User: The target is a MaoC-like domain-containing protein from Solirubrobacterales.

Target sequence: MAHGPGRPGMTDRRFPGISDVVTQESINAYAELSGDYNPLHVDLEIAAASEFGGTIAHGPISFQSLFRSLTEGLDVEALPAGSSVSVTYRAPVRPGDAVTARIVRPADESAADGALAASCVNQDGVTVLSGSVLLPPA

Starting minibinder: MTLEELEEWFRQLVAYAMTVEPKPEHPDDPNILRYDFTFSEDMTEEERKYLMMGLKYLGNLEEIEEWLKEQ

In silico complex, binder last:
Amino acid sequence: MAHGPGRPGMTDRRFPGISDVVTQESINAYAELSGDYNPLHVDLEIAAASEFGGTIAHGPISFQSLFRSLTEGLDVEALPAGSSVSVTYRAPVRPGDAVTARIVRPADESAADGALAASCVNQDGVTVLSGSVLLPPA
Amino acid sequence: MTLEELEEWFRQLVAYAMTVEPKPEHPDDPNILRYDFTFSEDMTEEERKYLMMGLKYLGNLEEIEEWLKEQ
Repeated sequence: MAHGPGRPGMTDRRFPGISDVVTQESINAYAELSGDYNPLHVDLEIAAASEFGGTIAHGPISFQSLFRSLTEGLDVEALPAGSSVSVTYRAPVRPGDAVTARIVRPADESAADGALAASCVNQDGVTVLSGSVLLPPA
Repeated sequence: MTLEELEEWFRQLVAYAMTVEPKPEHPDDPNILRYDFTFSEDMTEEERKYLMMGLKYLGNLEEIEEWLKEQ
């Protein structure tokens, strides 16, 4: 029972389900930002001939909605020092996909304080990434 | 600061904060990669803010540039 003033409980935190649409234009801009010009991301002809049948986003594009949801839910511009985020990239993201973050407090009372379960899913309900966030003690 | 300088700063901060596992979390599927971000205590608050803005607005350099002008 325990959400009094001296215990900002994880169950009182709400993390918005922020959704971002990925475009080839945004993929190309990330290639410039990152320096990662792997043709699977930016060369439409090479990517169309690949096993993916078209370009795919860099892995970090999938984190965008996750970090926006996380910082909005915490009401911060940046995660506190000592925070960690650990995620597994599970499926390709393609131009036109909408990627939606889902961050929840674990229901298990034995979970560490500050632990959050995180995932991003696309418009078809496919999990693009999943993992956890660990925030430092308050 | 020029756009190229912003890009280099972002790349340096990501390299400092993020690791990608050298082998797949699933040993039978080489396409499953794990990304770990550590927001280290020796990063300044400004560095963490800049890295977070880059991560939040990947692919929208104009928004990153506008945010930097307000800092």

Expert: All structures and binding effects described here are predicted rather than measured.

User: What does L to M at position 55 of the binder do?

Expert: Predicted binding is about the same, so the start remains the best design so far. In the second helix, leucine rests against target F67, and the similarly nonpolar methionine keeps that contact while also reaching F63.

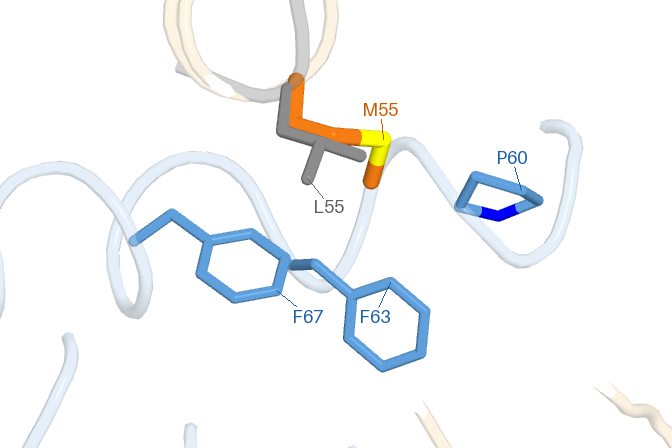
L to M at position 55, with the old side chain gray, the new one orange, and target P60, F63 and F67 blue. Only one of the repeated predictions is pictured each time, with dashes for its possible hydrogen bonds; the description keeps to bonds found in a majority of the models.

User: And F to D at position 37 with L to S at position 55?

Expert: This design is predicted to bind far worse. Binder F37, on the second strand, contacts target F63, F67 and V85, and binder L55 also meets F67. No reliable placement emerges for the new design, but small polar residues probably cover this hydrophobic patch poorly.

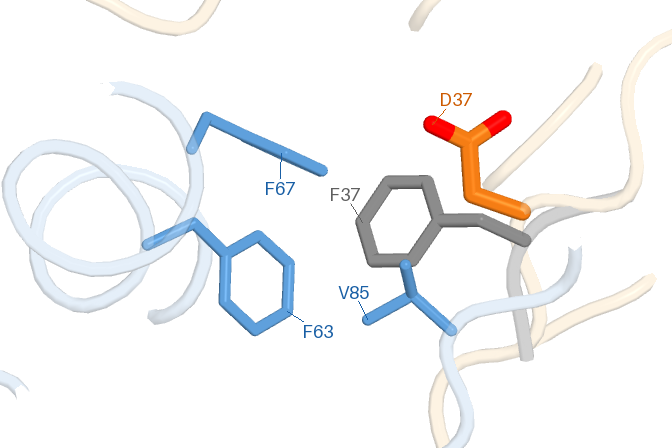
F to D at position 37, with target F63, F67 and V85.

User: What about F to Y at position 10?

Expert: Expected affinity hardly changes. This first-helix ring still lies against target Y30 and L33. Tyrosine adds a hydrogen bond to Y30 and contact with S34, without evident benefit.

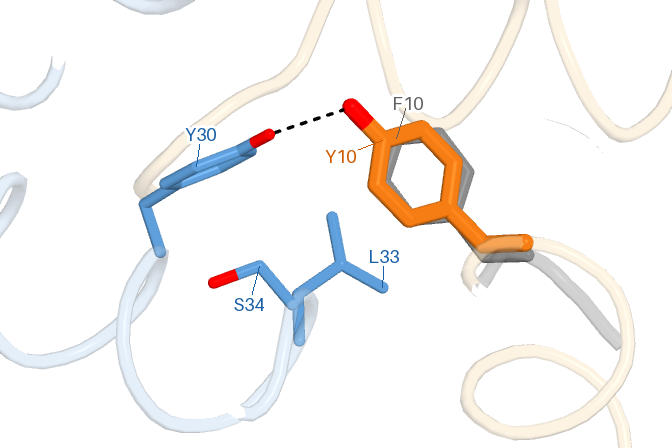
F to Y at position 10, with target Y30, L33 and S34.

User: How does L to K at position 55 fare?

Expert: It is computed to be strongly unfavorable. Lysine gives up target F67 and hydrogen-bonds to the V21 backbone, while binder K56 loses target F67 and R68. Since methionine is tolerated, a charge in nonpolar surroundings is the likely problem.

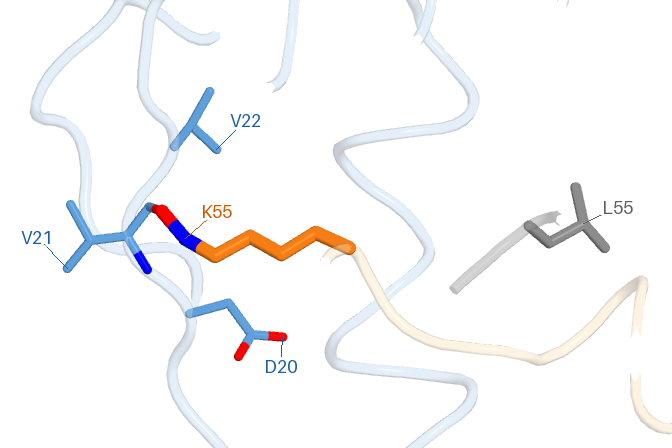
L to K at position 55, with the old binder overlaid on the new pose near target D20, V21 and V22.

User: And N to M at position 31 with K to N at position 56?

Expert: The pair is computed to be neutral. In a binder loop, N31 only grazes target E51 and Y89, whereas methionine nestles against F52, I56, Y89 and P92. Binder N56 retains lysine's contacts with target F67 and R68 and its hydrogen bond to T71.

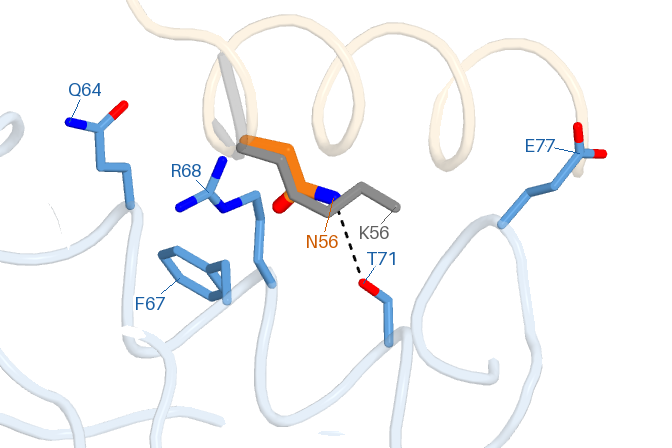
K to N at position 56, with target F67, R68 and T71.

User: What does T to D at position 38 do?

Expert: It leaves predicted binding much as it is. Either strand residue merely brushes target S83. Binder K49 loses its salt bridge to target E77, apparently at little cost.

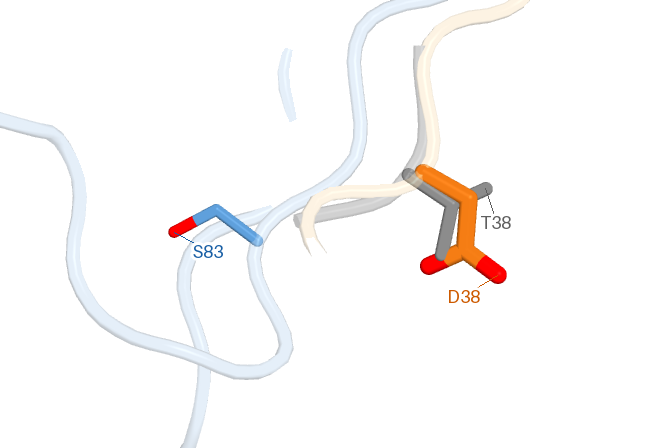
T to D at position 38, beside target S83.

User: What about E to R at position 7 with R to F at position 11?

Expert: By the score, this design is level with the start, which stays in place. Binder R7 turns a like-charge pairing with target E32 into a salt bridge. Binder F11 touches target L33 and S34 but loses arginine's hydrogen bond to the L33 backbone. The effects may cancel, or both may be small.

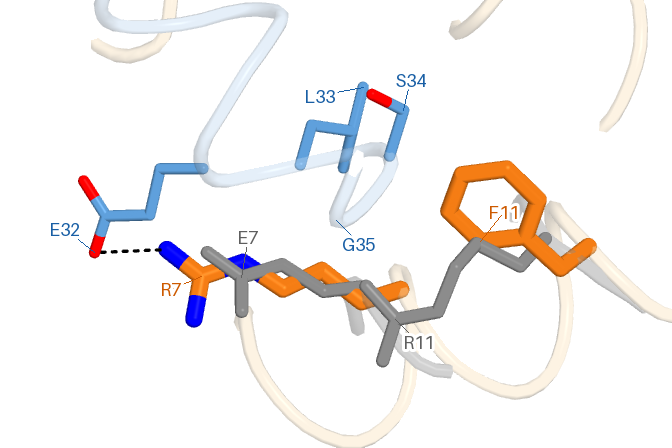
E to R at position 7 and R to F at position 11, with target E32, L33 and S34.

User: And F to I at position 37 with L to P at position 58?

Expert: Together they are predicted to improve binding, and this becomes the best design so far. Binder I37 keeps target F63, F67 and the backbone hydrogen bond to V85, though it stops packing against V85. Loop residue P58 keeps target Y30 and I61 and trades P60 for Q64. These contacts do not clearly explain the gain, and neither edit can be credited alone.

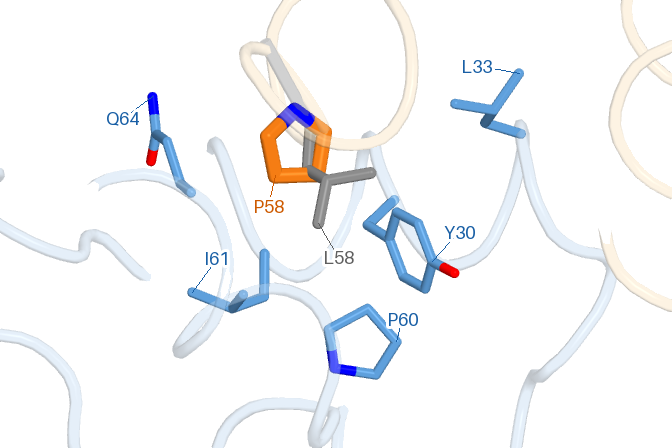
L to P at position 58, with target Y30, P60, I61 and Q64.

User: How do R to M at position 34 and R to W at position 48 fare?

Expert: They are expected to reduce affinity sharply. Binder R34 skims target S86 to T88, while methionine meets R90. Binder W48 presses against target F67, L79 and S83, losing arginine's hydrogen bond to the L79 backbone. The binder shifts, perhaps to fit the bulky ring, and its L33 loses backbone pairing with target Y89.

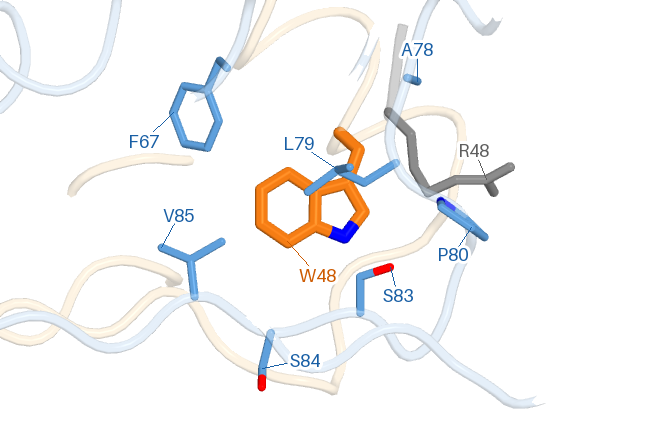
R to W at position 48, with target F67, L79 and S83.

User: What about I to Y at position 37 with R to A at position 48?

Expert: This pair is predicted to impair binding. Binder Y37 gains a hydrogen bond to target Y89 but leaves F67. Binder A48 loses target L79 and A81, scarcely reaching A78, and the first helix sheds contacts too. Either edit could be responsible.

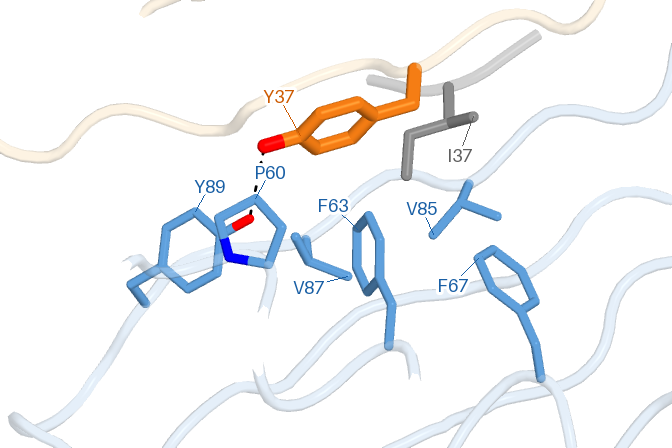
I to Y at position 37, with target F63, F67, V85 and Y89.

User: And W to L at position 9 with K to M at position 56?

Expert: No real change in affinity is expected. Neither residue at position 9 consistently touches the target. Binder M56 loses lysine's hydrogen bonds but still lies against target F67, R68 and T71, suggesting that packing suffices here.

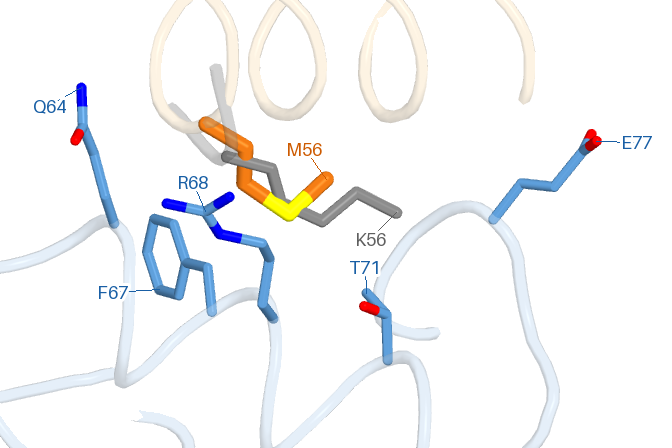
K to M at position 56, with target F67, R68 and T71.

User: What do F to M at position 10 and K to L at position 23 do?

Expert: The design roughly ties with the best design so far by the score. Binder M10 loses the ring's contacts with target Y30 and L33. Loop residue L23 keeps target T88 and removes a positive charge near R90, which may offset that loss.

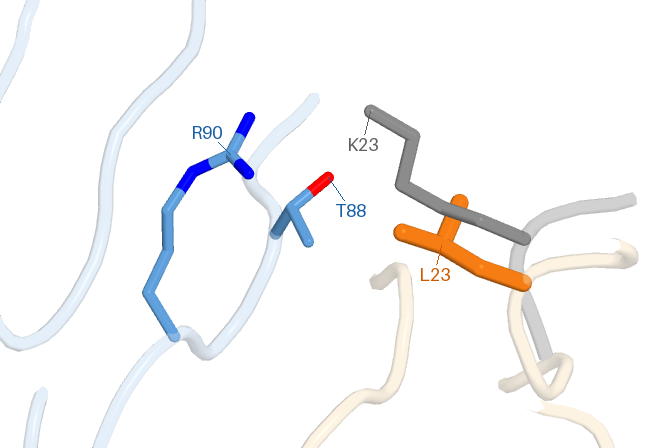
K to L at position 23, with target T88 and R90.

User: How about L to H at position 3?

Expert: Predicted binding is essentially unchanged. Near the binder's N-terminus, leucine only grazes target E32, and histidine makes no lasting contact.

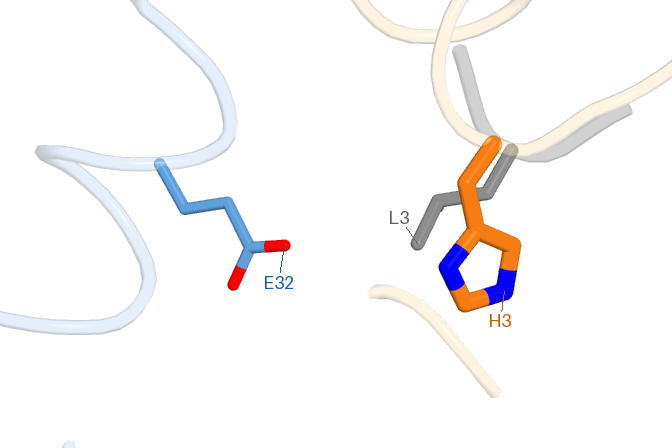
L to H at position 3, with target E32.

User: And K to D at position 23?

Expert: This edit is computed to be favorable and is carried forward. Aspartate keeps contact with target T88, and binder N31 gains a hydrogen bond to target E51. Reversing the charge near target R90 plausibly helps, though no salt bridge appears. Leucine only removes that charge, and its partner edit may mask any benefit.

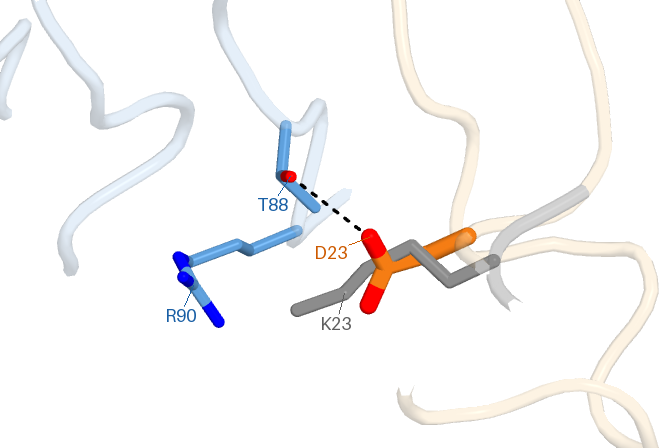
K to D at position 23, with target T88 and R90.

User: What about L to Y at position 6 with W to L at position 9?

Expert: The pair is expected to enhance affinity, and both edits join the best design so far. Unlike leucine, binder Y6 reaches target L33, while position 9 still makes no stable contact. Binder Y57 also gains target R68, and binder L61 gains target A29 and E32. The larger ring may extend the nonpolar interface, but its effect is not isolated.

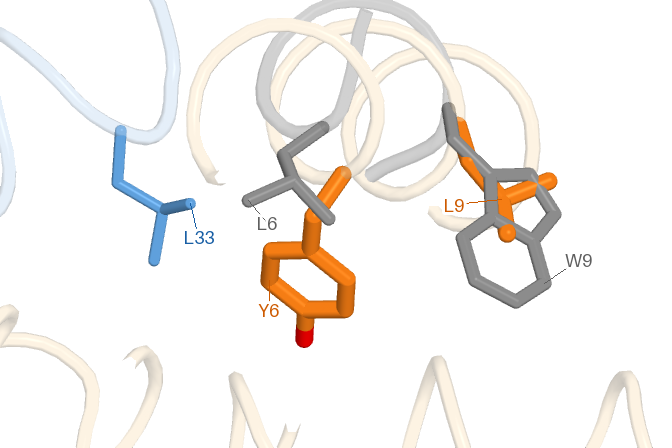
L to Y at position 6 and W to L at position 9, with target L33.

User: And L to I at position 33 with K to M at position 56?

Expert: This design is predicted to bind about equally well and is not kept. Binder I33 preserves backbone pairing with target Y89 and adds packing against it. Binder M56 covers target F67, R68 and T71 as lysine does.

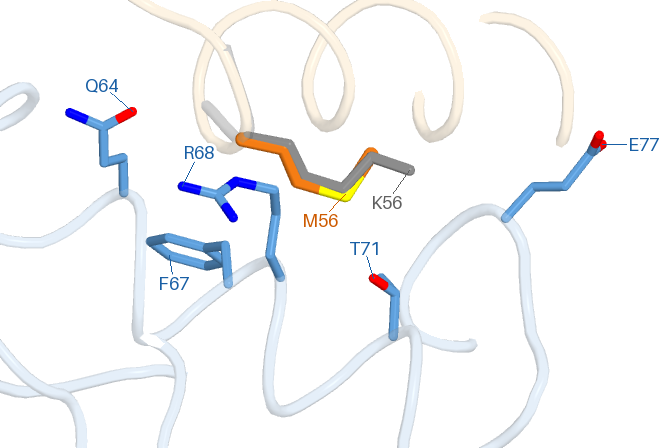
K to M at position 56, with target F67, R68 and T71.

User: What do L to V at position 33 and P to L at position 58 do?

Expert: They make little computed difference, so the best design so far stands. Binder V33 keeps the backbone bond to target Y89. Binder L58 retains proline's contacts and adds target F63 and a backbone hydrogen bond to Y30, so proline seems dispensable in this setting.

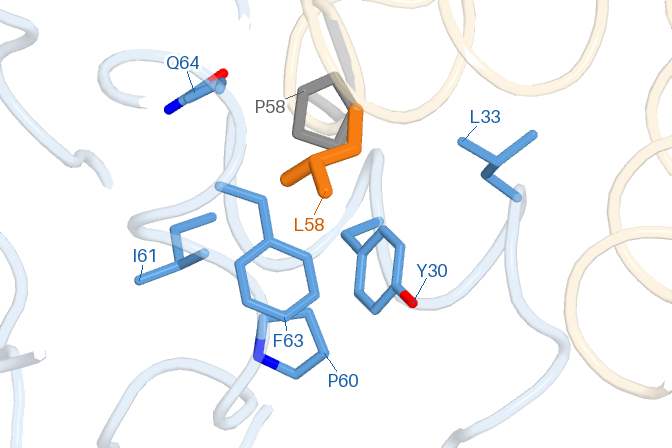
P to L at position 58, with target Y30, P60, I61, F63 and Q64.

User: Which design is best overall?

Expert: It is the one carrying Y6, L9, D23, I37 and P58, which is predicted to bind far better than the start.

Its sequence: MTLEEYEELFRQLVAYAMTVEPDPEHPDDPNILRYDITFSEDMTEEERKYLMMGLKYPGNLEEIEEWLKEQ

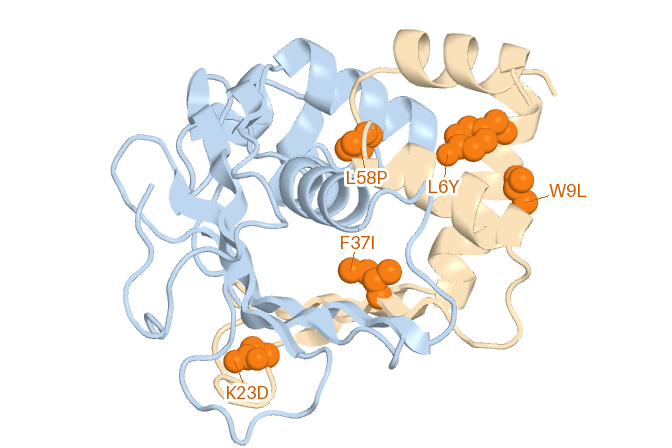
The final complex, with the target pale blue, the binder pale orange and side chains that differ from the start as orange spheres.

User: What does this target want from a binder?

Expert: The predictions favor a strand whose positions 33, 35, 37 and 39 pair with the target backbone from Y89 to G82. Nonpolar side chains at binder positions 37, 39, 52 and 55 cover the patch around target F63, F67 and L79. Aromatics at binder positions 6 and 10, with proline or leucine at 58, suit the surface around target Y30 and L33.

They also favor aspartate at binder position 23, near target T88 and R90, and keeping arginine at 48 to bond with the target's L79 backbone, although that residue is only replaced alongside other edits. Binder position 56 is tolerant. The predictions argue against charge at 55 and, less directly, against polar groups at 37 or tryptophan or alanine at 48.